The target is bacterial N(4)-acetylcytidine amidohydrolase: MSQSEITFFQRFEADILLGKKTITIRDESEKDYVPNSVVQVSTYEEGRWFCELKIQSVNAIKFSELSDFHATQENMTLSELKDIIQDIYPNIEKLYVISYEFIG

The starting antibody Fv, with heavy and light chains each numbered sequentially: VH: EVQLVESGGGLVQPGGSLRLSCAASGFTFRRNFMNWVRQAPGKGLEWVGEIEPRIMGLTTHYAESVKGRFTISRDDSKNSLYLQMNSLKTEDTAVYYCARLEIIKENKKMKYLGFDPWGQGTTVTVSS VL: DIVMTQTPLSLSVTPGQPASISCKSSQSLVNGYGNTQLNWVLQKPGQSPQRLIYEASSRASGVPDRFSGSGSGTDFTLKISRVEAEDVGVYYCMQSLLLYTFGQGTKLEIK

Folding the sequences together gives this model.
Amino acid sequence: MSQSEITFFQRFEADILLGKKTITIRDESEKDYVPNSVVQVSTYEEGRWFCELKIQSVNAIKFSELSDFHATQENMTLSELKDIIQDIYPNIEKLYVISYEFIG
Amino acid sequence: EVQLVESGGGLVQPGGSLRLSCAASGFTFRRNFMNWVRQAPGKGLEWVGEIEPRIMGLTTHYAESVKGRFTISRDDSKNSLYLQMNSLKTEDTAVYYCARLEIIKENKKMKYLGFDPWGQGTTVTVSS
Amino acid sequence: DIVMTQTPLSLSVTPGQPASISCKSSQSLVNGYGNTQLNWVLQKPGQSPQRLIYEASSRASGVPDRFSGSGSGTDFTLKISRVEAEDVGVYYCMQSLLLYTFGQGTKLEIK
């Protein structure tokens, strides 16, 4: 099943549009993005469309393998990133790193 | 039981400071937008400010009438919301309520159910 | 800034008769999910405010079905099909699209 839409918290909108945020970390329910496909992007808070992204890759990662690279992409410390992920996905062990490029 | 209880109101002179607290119970406090709303004697409801959950950035927003003088904060480990009021004016005299913006997901869409619950309120009187 | 205008500001109703309160916003209250960010709040005498209606027409849990909300875009109505003594208080509309703004309130009294 392929997905054609994705949402982000509004706090990430500027960094996505500037190309500073190029990955997102999701659980299994959002793993079915297809490389080279274009997705429509909206804010999670209000459903407001703001851009299109081209999916580059979707790679599985263990929660224990989160690193400073992932934290920097989220504009936070690694400790903060882990806390927020556990708040969103309690007891999560397997995550998916979705890489993308802003296209318009 | 979902509950909010405000405290810290009192009498203060103009130019003074006061800190209000709001203790939350019965729900997952850290996931909610939290708000302060006030009501001057004999007047209607006036929104004062909001603080976002940590996952959305802990951003605060304020009514123009209080911006620069009031600061909202939260301590998720204590299930507590705070309002620091500085440079108080007589027009700040009011009952202050804390309120939770209730949210749910429905069909993977975020829905906003308005303010529920509201606390019982705490009275702030700014008078010389 | 979204302006909320509420009419009437005061309403006196014979028990058992209908009541209607109007609320108008200076701009559309529909968000990107298509949900209308208009709320109705009741404050009974001596009590804290309480939620009545969210998303223009959805009744909150425990609210009697004699209360109904309607409207779209910028024009909204709260109706009480048969007013009861317990319905006395001040009714506020509140927009929740761009932060929060309350209407002036409508005081409902029993005649």

All structures and binding outcomes here are computed predictions, with no experiment behind them.

## Variant 1

With light G32L and Y33T, the Fv is predicted to be a far worse binder than the starting sequence. Light Gly32 and Tyr33 both hydrogen-bond to the backbone of target Glu46, and the ring lies against target Tyr44, Glu46 and Gly47. The variant cannot be placed reliably, perhaps because it lacks the ring or glycine's flexibility.

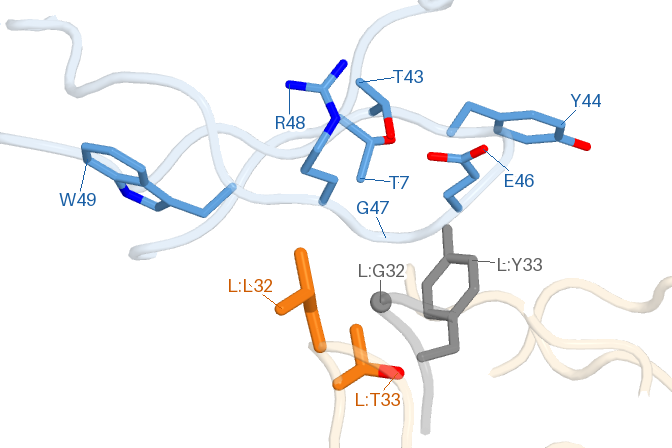
Light G32L and Y33T near target Tyr44, Glu46 and Gly47, with old side chains gray, new ones orange and target residues blue. The close-ups each come from a single predicted structure, whose polar contacts are dashed; the description keeps to bonds found in a majority of the models.

## Variant 2

Given heavy I55W and light Y33W, predicted binding rises. Heavy Trp55 keeps isoleucine's contacts with target Phe9, Arg11 and Asp87 and adds Ile88, while light Trp33 extends to target Thr7. Either larger ring may help by covering more surface. This becomes the parent sequence.

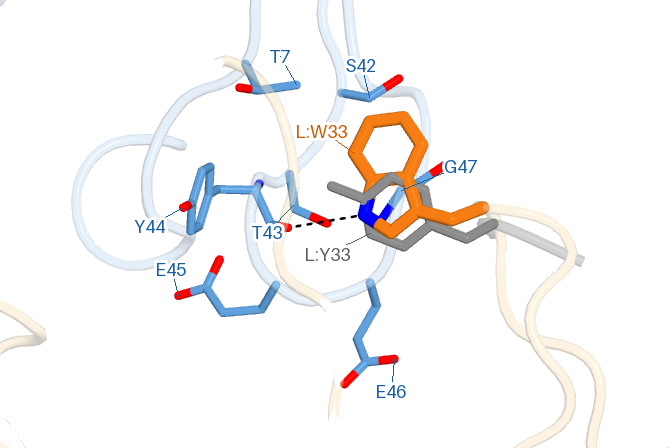
Light Y33W beside target Thr7, Tyr44 and Glu46.

## Variant 3

Heavy W55V and K108H come with light W33F: the variant binds worse in the prediction. Heavy Val55 keeps tryptophan's partners, but heavy His108 loses lysine's hydrogen bonds to target Glu5, Thr7 and Tyr33, and light Phe33 lets go of target Tyr44.

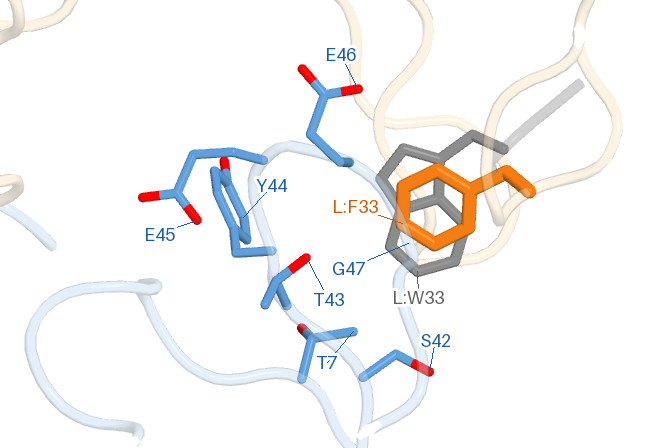
Light W33F near target Thr7, Tyr44 and Gly47.

## Variant 4

Heavy K108H alone is predicted to give about as good a binder as the parent sequence. Histidine keeps the backbone bond to target Thr7 and exchanges target Glu5 and Tyr33 for Met1 and Glu30, apparently an even trade. The parent sequence stays.

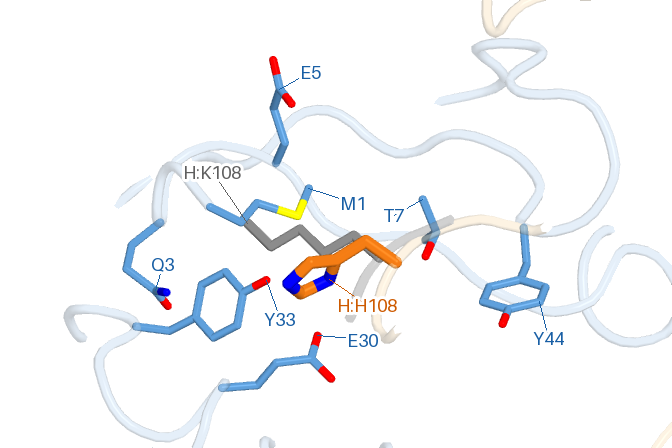
Heavy K108H among target Met1, Glu5, Thr7 and Glu30.

## Variant 5

With heavy W55V and Y112M plus light W33F, modelled binding drops sharply, leaving no dependable pose. Methionine lacks the hydroxyl with which heavy Tyr112 bonds to the backbone of target Glu45, and phenylalanine cannot reproduce light Trp33's bond to target Tyr44. Losing both may be too costly.

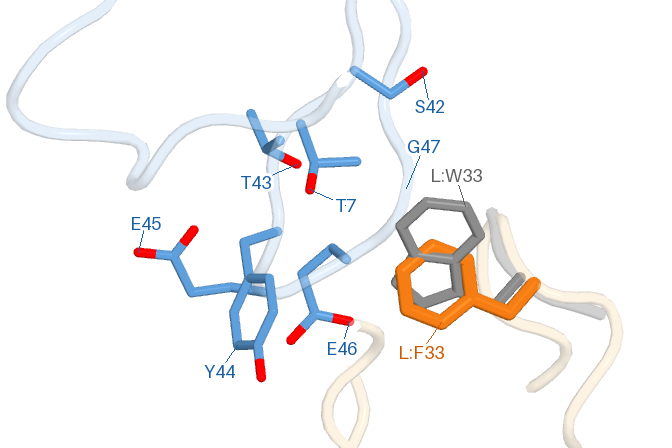
Light W33F, laid onto the earlier pose, near target Tyr44, Glu45 and Glu46.

## Variant 6

For heavy R31K and K105F with light G32K, the prediction is about the same binding. In a shifted pose, heavy Lys31 gains a salt bridge to target Asp87 as heavy Arg30 loses one. Heavy Phe105 replaces a hydrogen bond to target Ile88 with packing, and light Lys32 bonds to target Tyr44 instead of Glu46. None is carried forward.

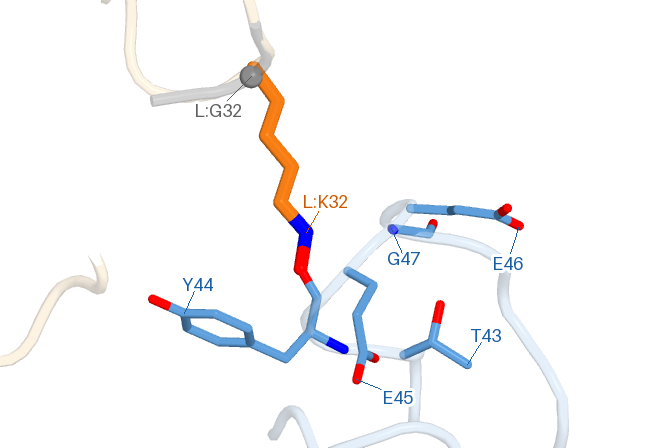
Light G32K near target Tyr44 and Glu46, with the old binder laid onto the new pose.

## Variant 7

Heavy I103T and K108H with light W33F make a better predicted binder than the parent sequence. Heavy His108 rests against target Ser29 and Glu30, and light Phe33 preserves tryptophan's packing without its hydrogen bond. Heavy position 103 has no lasting target contact before or after, so the contacts do not readily explain the gain. All three enter the parent sequence.

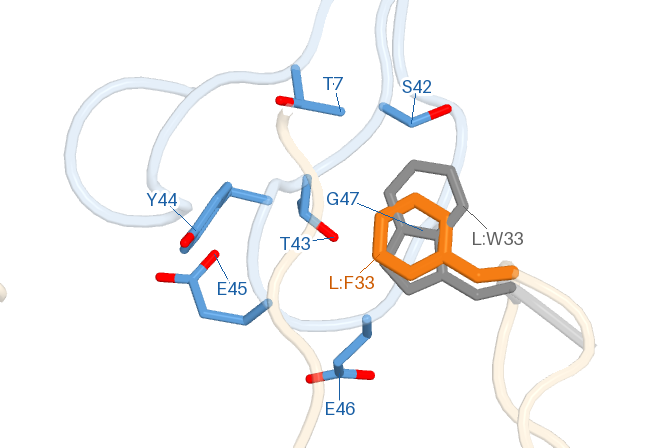
Light W33F with target Thr7, Tyr44, Glu46 and Gly47.

## Variant 8

Given heavy K109P, predicted binding falls steeply. The lysine only grazes target Glu5, Thr7 and Tyr44, yet replacing it costs heavy His108 its bond to target Thr7 and heavy Lys105 its contact with target Tyr44. Proline's constrained backbone may distort CDR-H3.

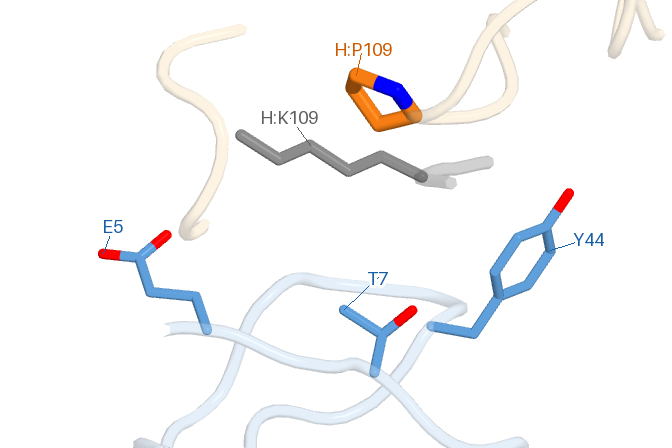
Heavy K109P near target Glu5, Thr7 and Tyr44.

## Variant 9

Heavy R54F is paired with light G32K: the result is expected to bind far worse. Heavy Phe54 still touches target Ile84 but cannot form arginine's salt bridge to Asp83. Light Lys32 again swaps the bond to target Glu46 for one to Tyr44, while heavy Trp55 and Lys105 lose contact with that tyrosine.

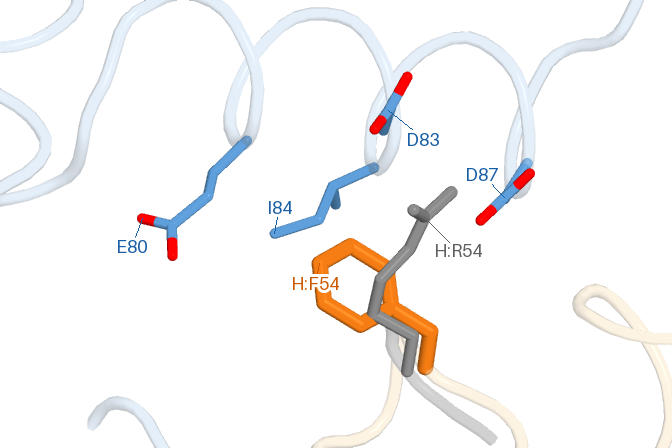
Heavy R54F beside target Asp83, Ile84 and Asp87.

## Variant 10

The heavy G57E, K109T and Y112F variant is a much worse predicted binder than the parent sequence, with no reliable pose. Possible causes include replacing the flexible glycine near target Arg11, disturbing CDR-H3, and removing the hydroxyl that bonds to target Glu45.

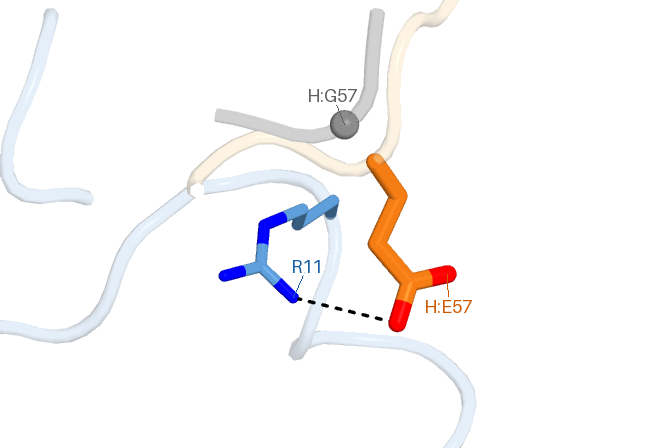
Heavy G57E near target Arg11.

## Variant 11

With heavy R31H and H108N, computed binding drops. Heavy His31 still touches target Asp87, but heavy Asn108 loses target Ser29, and heavy Trp55 comes away from target Asp87 and Ile88. A new salt bridge from heavy Lys109 to target Glu5 apparently does not compensate.

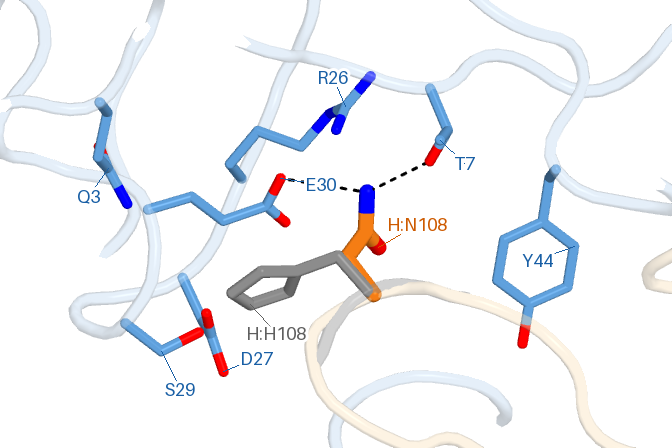
Heavy H108N near target Thr7, Ser29 and Glu30.

## Variant 12

For heavy M110L with light F33Y, the prediction is little change in binding. Light Tyr33 gains hydrogen bonds to the backbones of target Tyr44 and Glu46, while heavy Leu110 stays against target Tyr44 but loses methionine's backbone bond to it. Gains and losses seem to cancel, and the parent sequence stays.

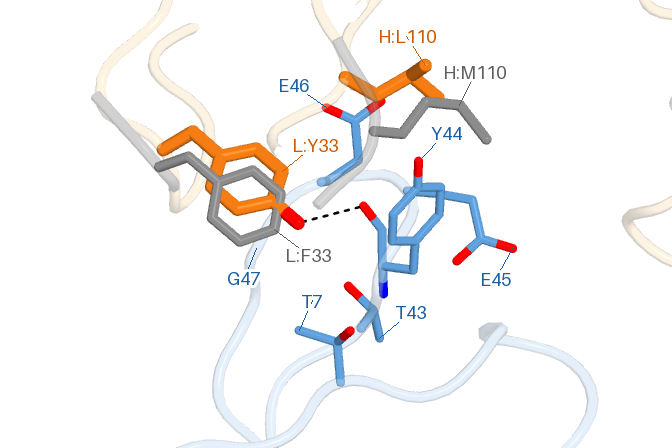
Light F33Y and heavy M110L around target Tyr44, Glu45 and Glu46.

## Variant 13

Heavy K109I gives a worse predicted binder than the parent sequence. Isoleucine makes no lasting target contact, and target Tyr44 loses its packing with heavy Lys105 and its backbone bond with heavy Met110. As with proline, the harm seems to pass through nearby loop residues.

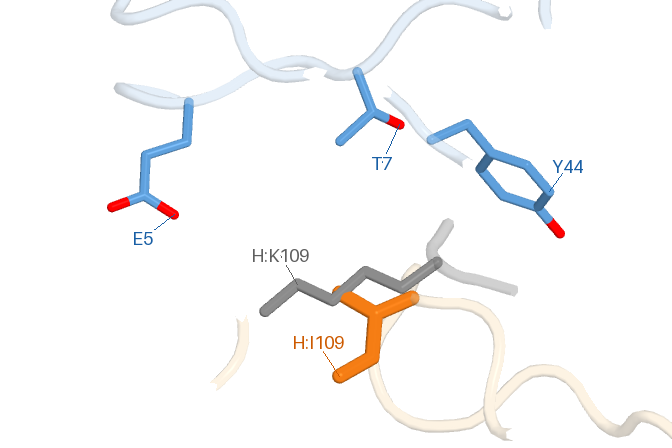
Heavy K109I near target Glu5, Thr7 and Tyr44.

## Variant 14

Given heavy H108K and light G32N, modelled binding declines. Heavy Lys108 still reaches target Thr7, Ser29 and Glu30, and light Asn32 adds contacts with target Gly47 and Arg48. Light Phe33 loses target Thr7, but otherwise the contacts offer little explanation.

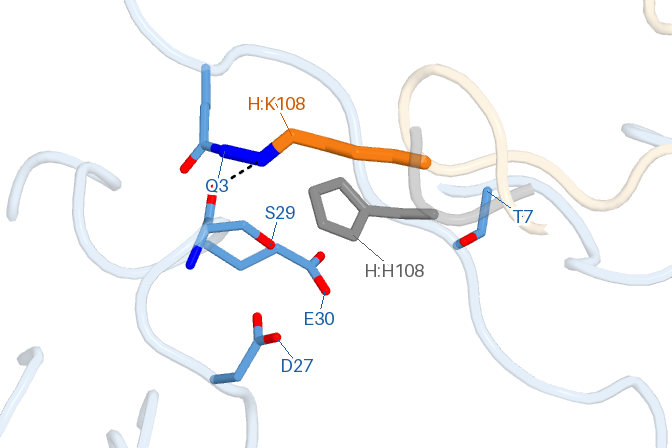
Heavy H108K beside target Thr7, Ser29 and Glu30.

## Variant 15

Heavy I104E and K105R come with light F33N: the variant is expected to bind worse. Light Asn33 replaces the ring's broad packing with a backbone bond to target Glu46. Heavy Arg105 gains a salt bridge to target Glu30 but approaches the like-charged Arg26, and heavy position 104 still only brushes target Tyr44. Lost packing and repulsion are both plausible causes.

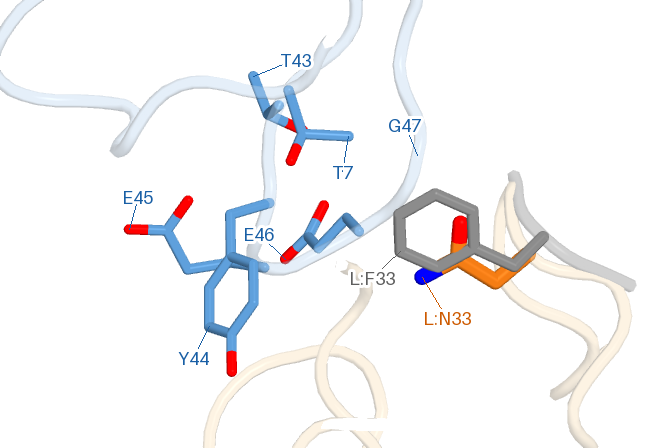
Light F33N near target Thr7, Tyr44 and Glu46.

## Variant 16

With heavy K109H and light N31H and F33Y, the Fv is a far worse predicted binder than the parent sequence and finds no trustworthy pose. Light Asn31 only skims target Glu46, and light Tyr33 is tolerated in variant 12, so suspicion falls on losing heavy Lys109, though this variant does not isolate it.

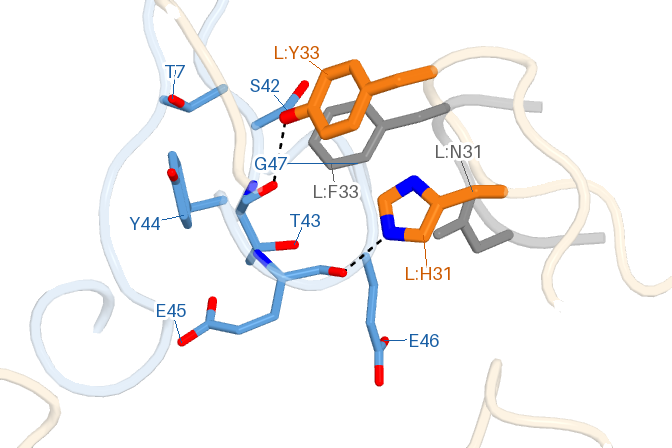
Light F33Y and N31H near target Tyr44, Glu46 and Gly47.

## Variant 17

Given heavy W55V, predicted binding rises sharply. Valine gives up target Tyr44 and Ile84 but retains Phe9, Asp87, Ile88 and the backbone bond to Arg11, while heavy Met56 now meets target Tyr44. The smaller side chain may let CDR-H2 sit more comfortably, although the contacts alone do not explain so large a gain. The mutation is kept.

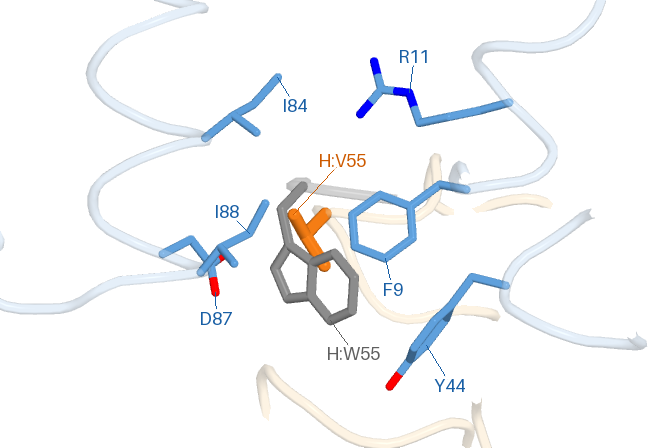
Heavy W55V among target Phe9, Arg11, Tyr44, Asp87 and Ile88.

## What the predictions favor

Variant 17 ranks highest and is predicted to bind far better than the start. It carries heavy I55V, I103T and K108H and light Y33F: VH: EVQLVESGGGLVQPGGSLRLSCAASGFTFRRNFMNWVRQAPGKGLEWVGEIEPRVMGLTTHYAESVKGRFTISRDDSKNSLYLQMNSLKTEDTAVYYCARLETIKENHKMKYLGFDPWGQGTTVTVSS VL: DIVMTQTPLSLSVTPGQPASISCKSSQSLVNGFGNTQLNWVLQKPGQSPQRLIYEASSRASGVPDRFSGSGSGTDFTLKISRVEAEDVGVYYCMQSLLLYTFGQGTKLEIK

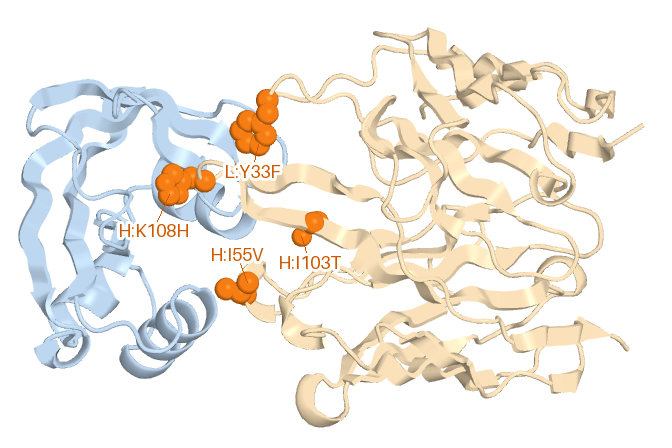
The final complex, with the target pale blue, the binder pale orange and side chains that differ from the start as orange spheres.

The predictions favor a binder that surrounds target Tyr44 through Gly47. An aromatic ring at light position 33 and the long side chains of heavy Met56, Lys105 and Met110 supply packing, while light Gly32 and heavy Met110 and Tyr112 hydrogen-bond to that stretch's backbone. Basic heavy Arg30 and Arg31 engage target Asp87, and heavy His108 spans target Thr7 and Glu30.

Heavy position 55 does best with compact, hydrophobic valine against target Phe9 and Ile88, but context matters. Variant 3 differs from the final design only in having isoleucine at heavy position 103 and ranks well below it, so threonine there appears to help indirectly, perhaps by shaping CDR-H3.

The clearest change to avoid is replacing heavy Lys109, despite its slight contact. The predictions also disfavor removing the ring at light position 33 or replacing heavy Tyr112 or Arg54, and show no gain from enlarging light Gly32, though that evidence comes only from combined mutations.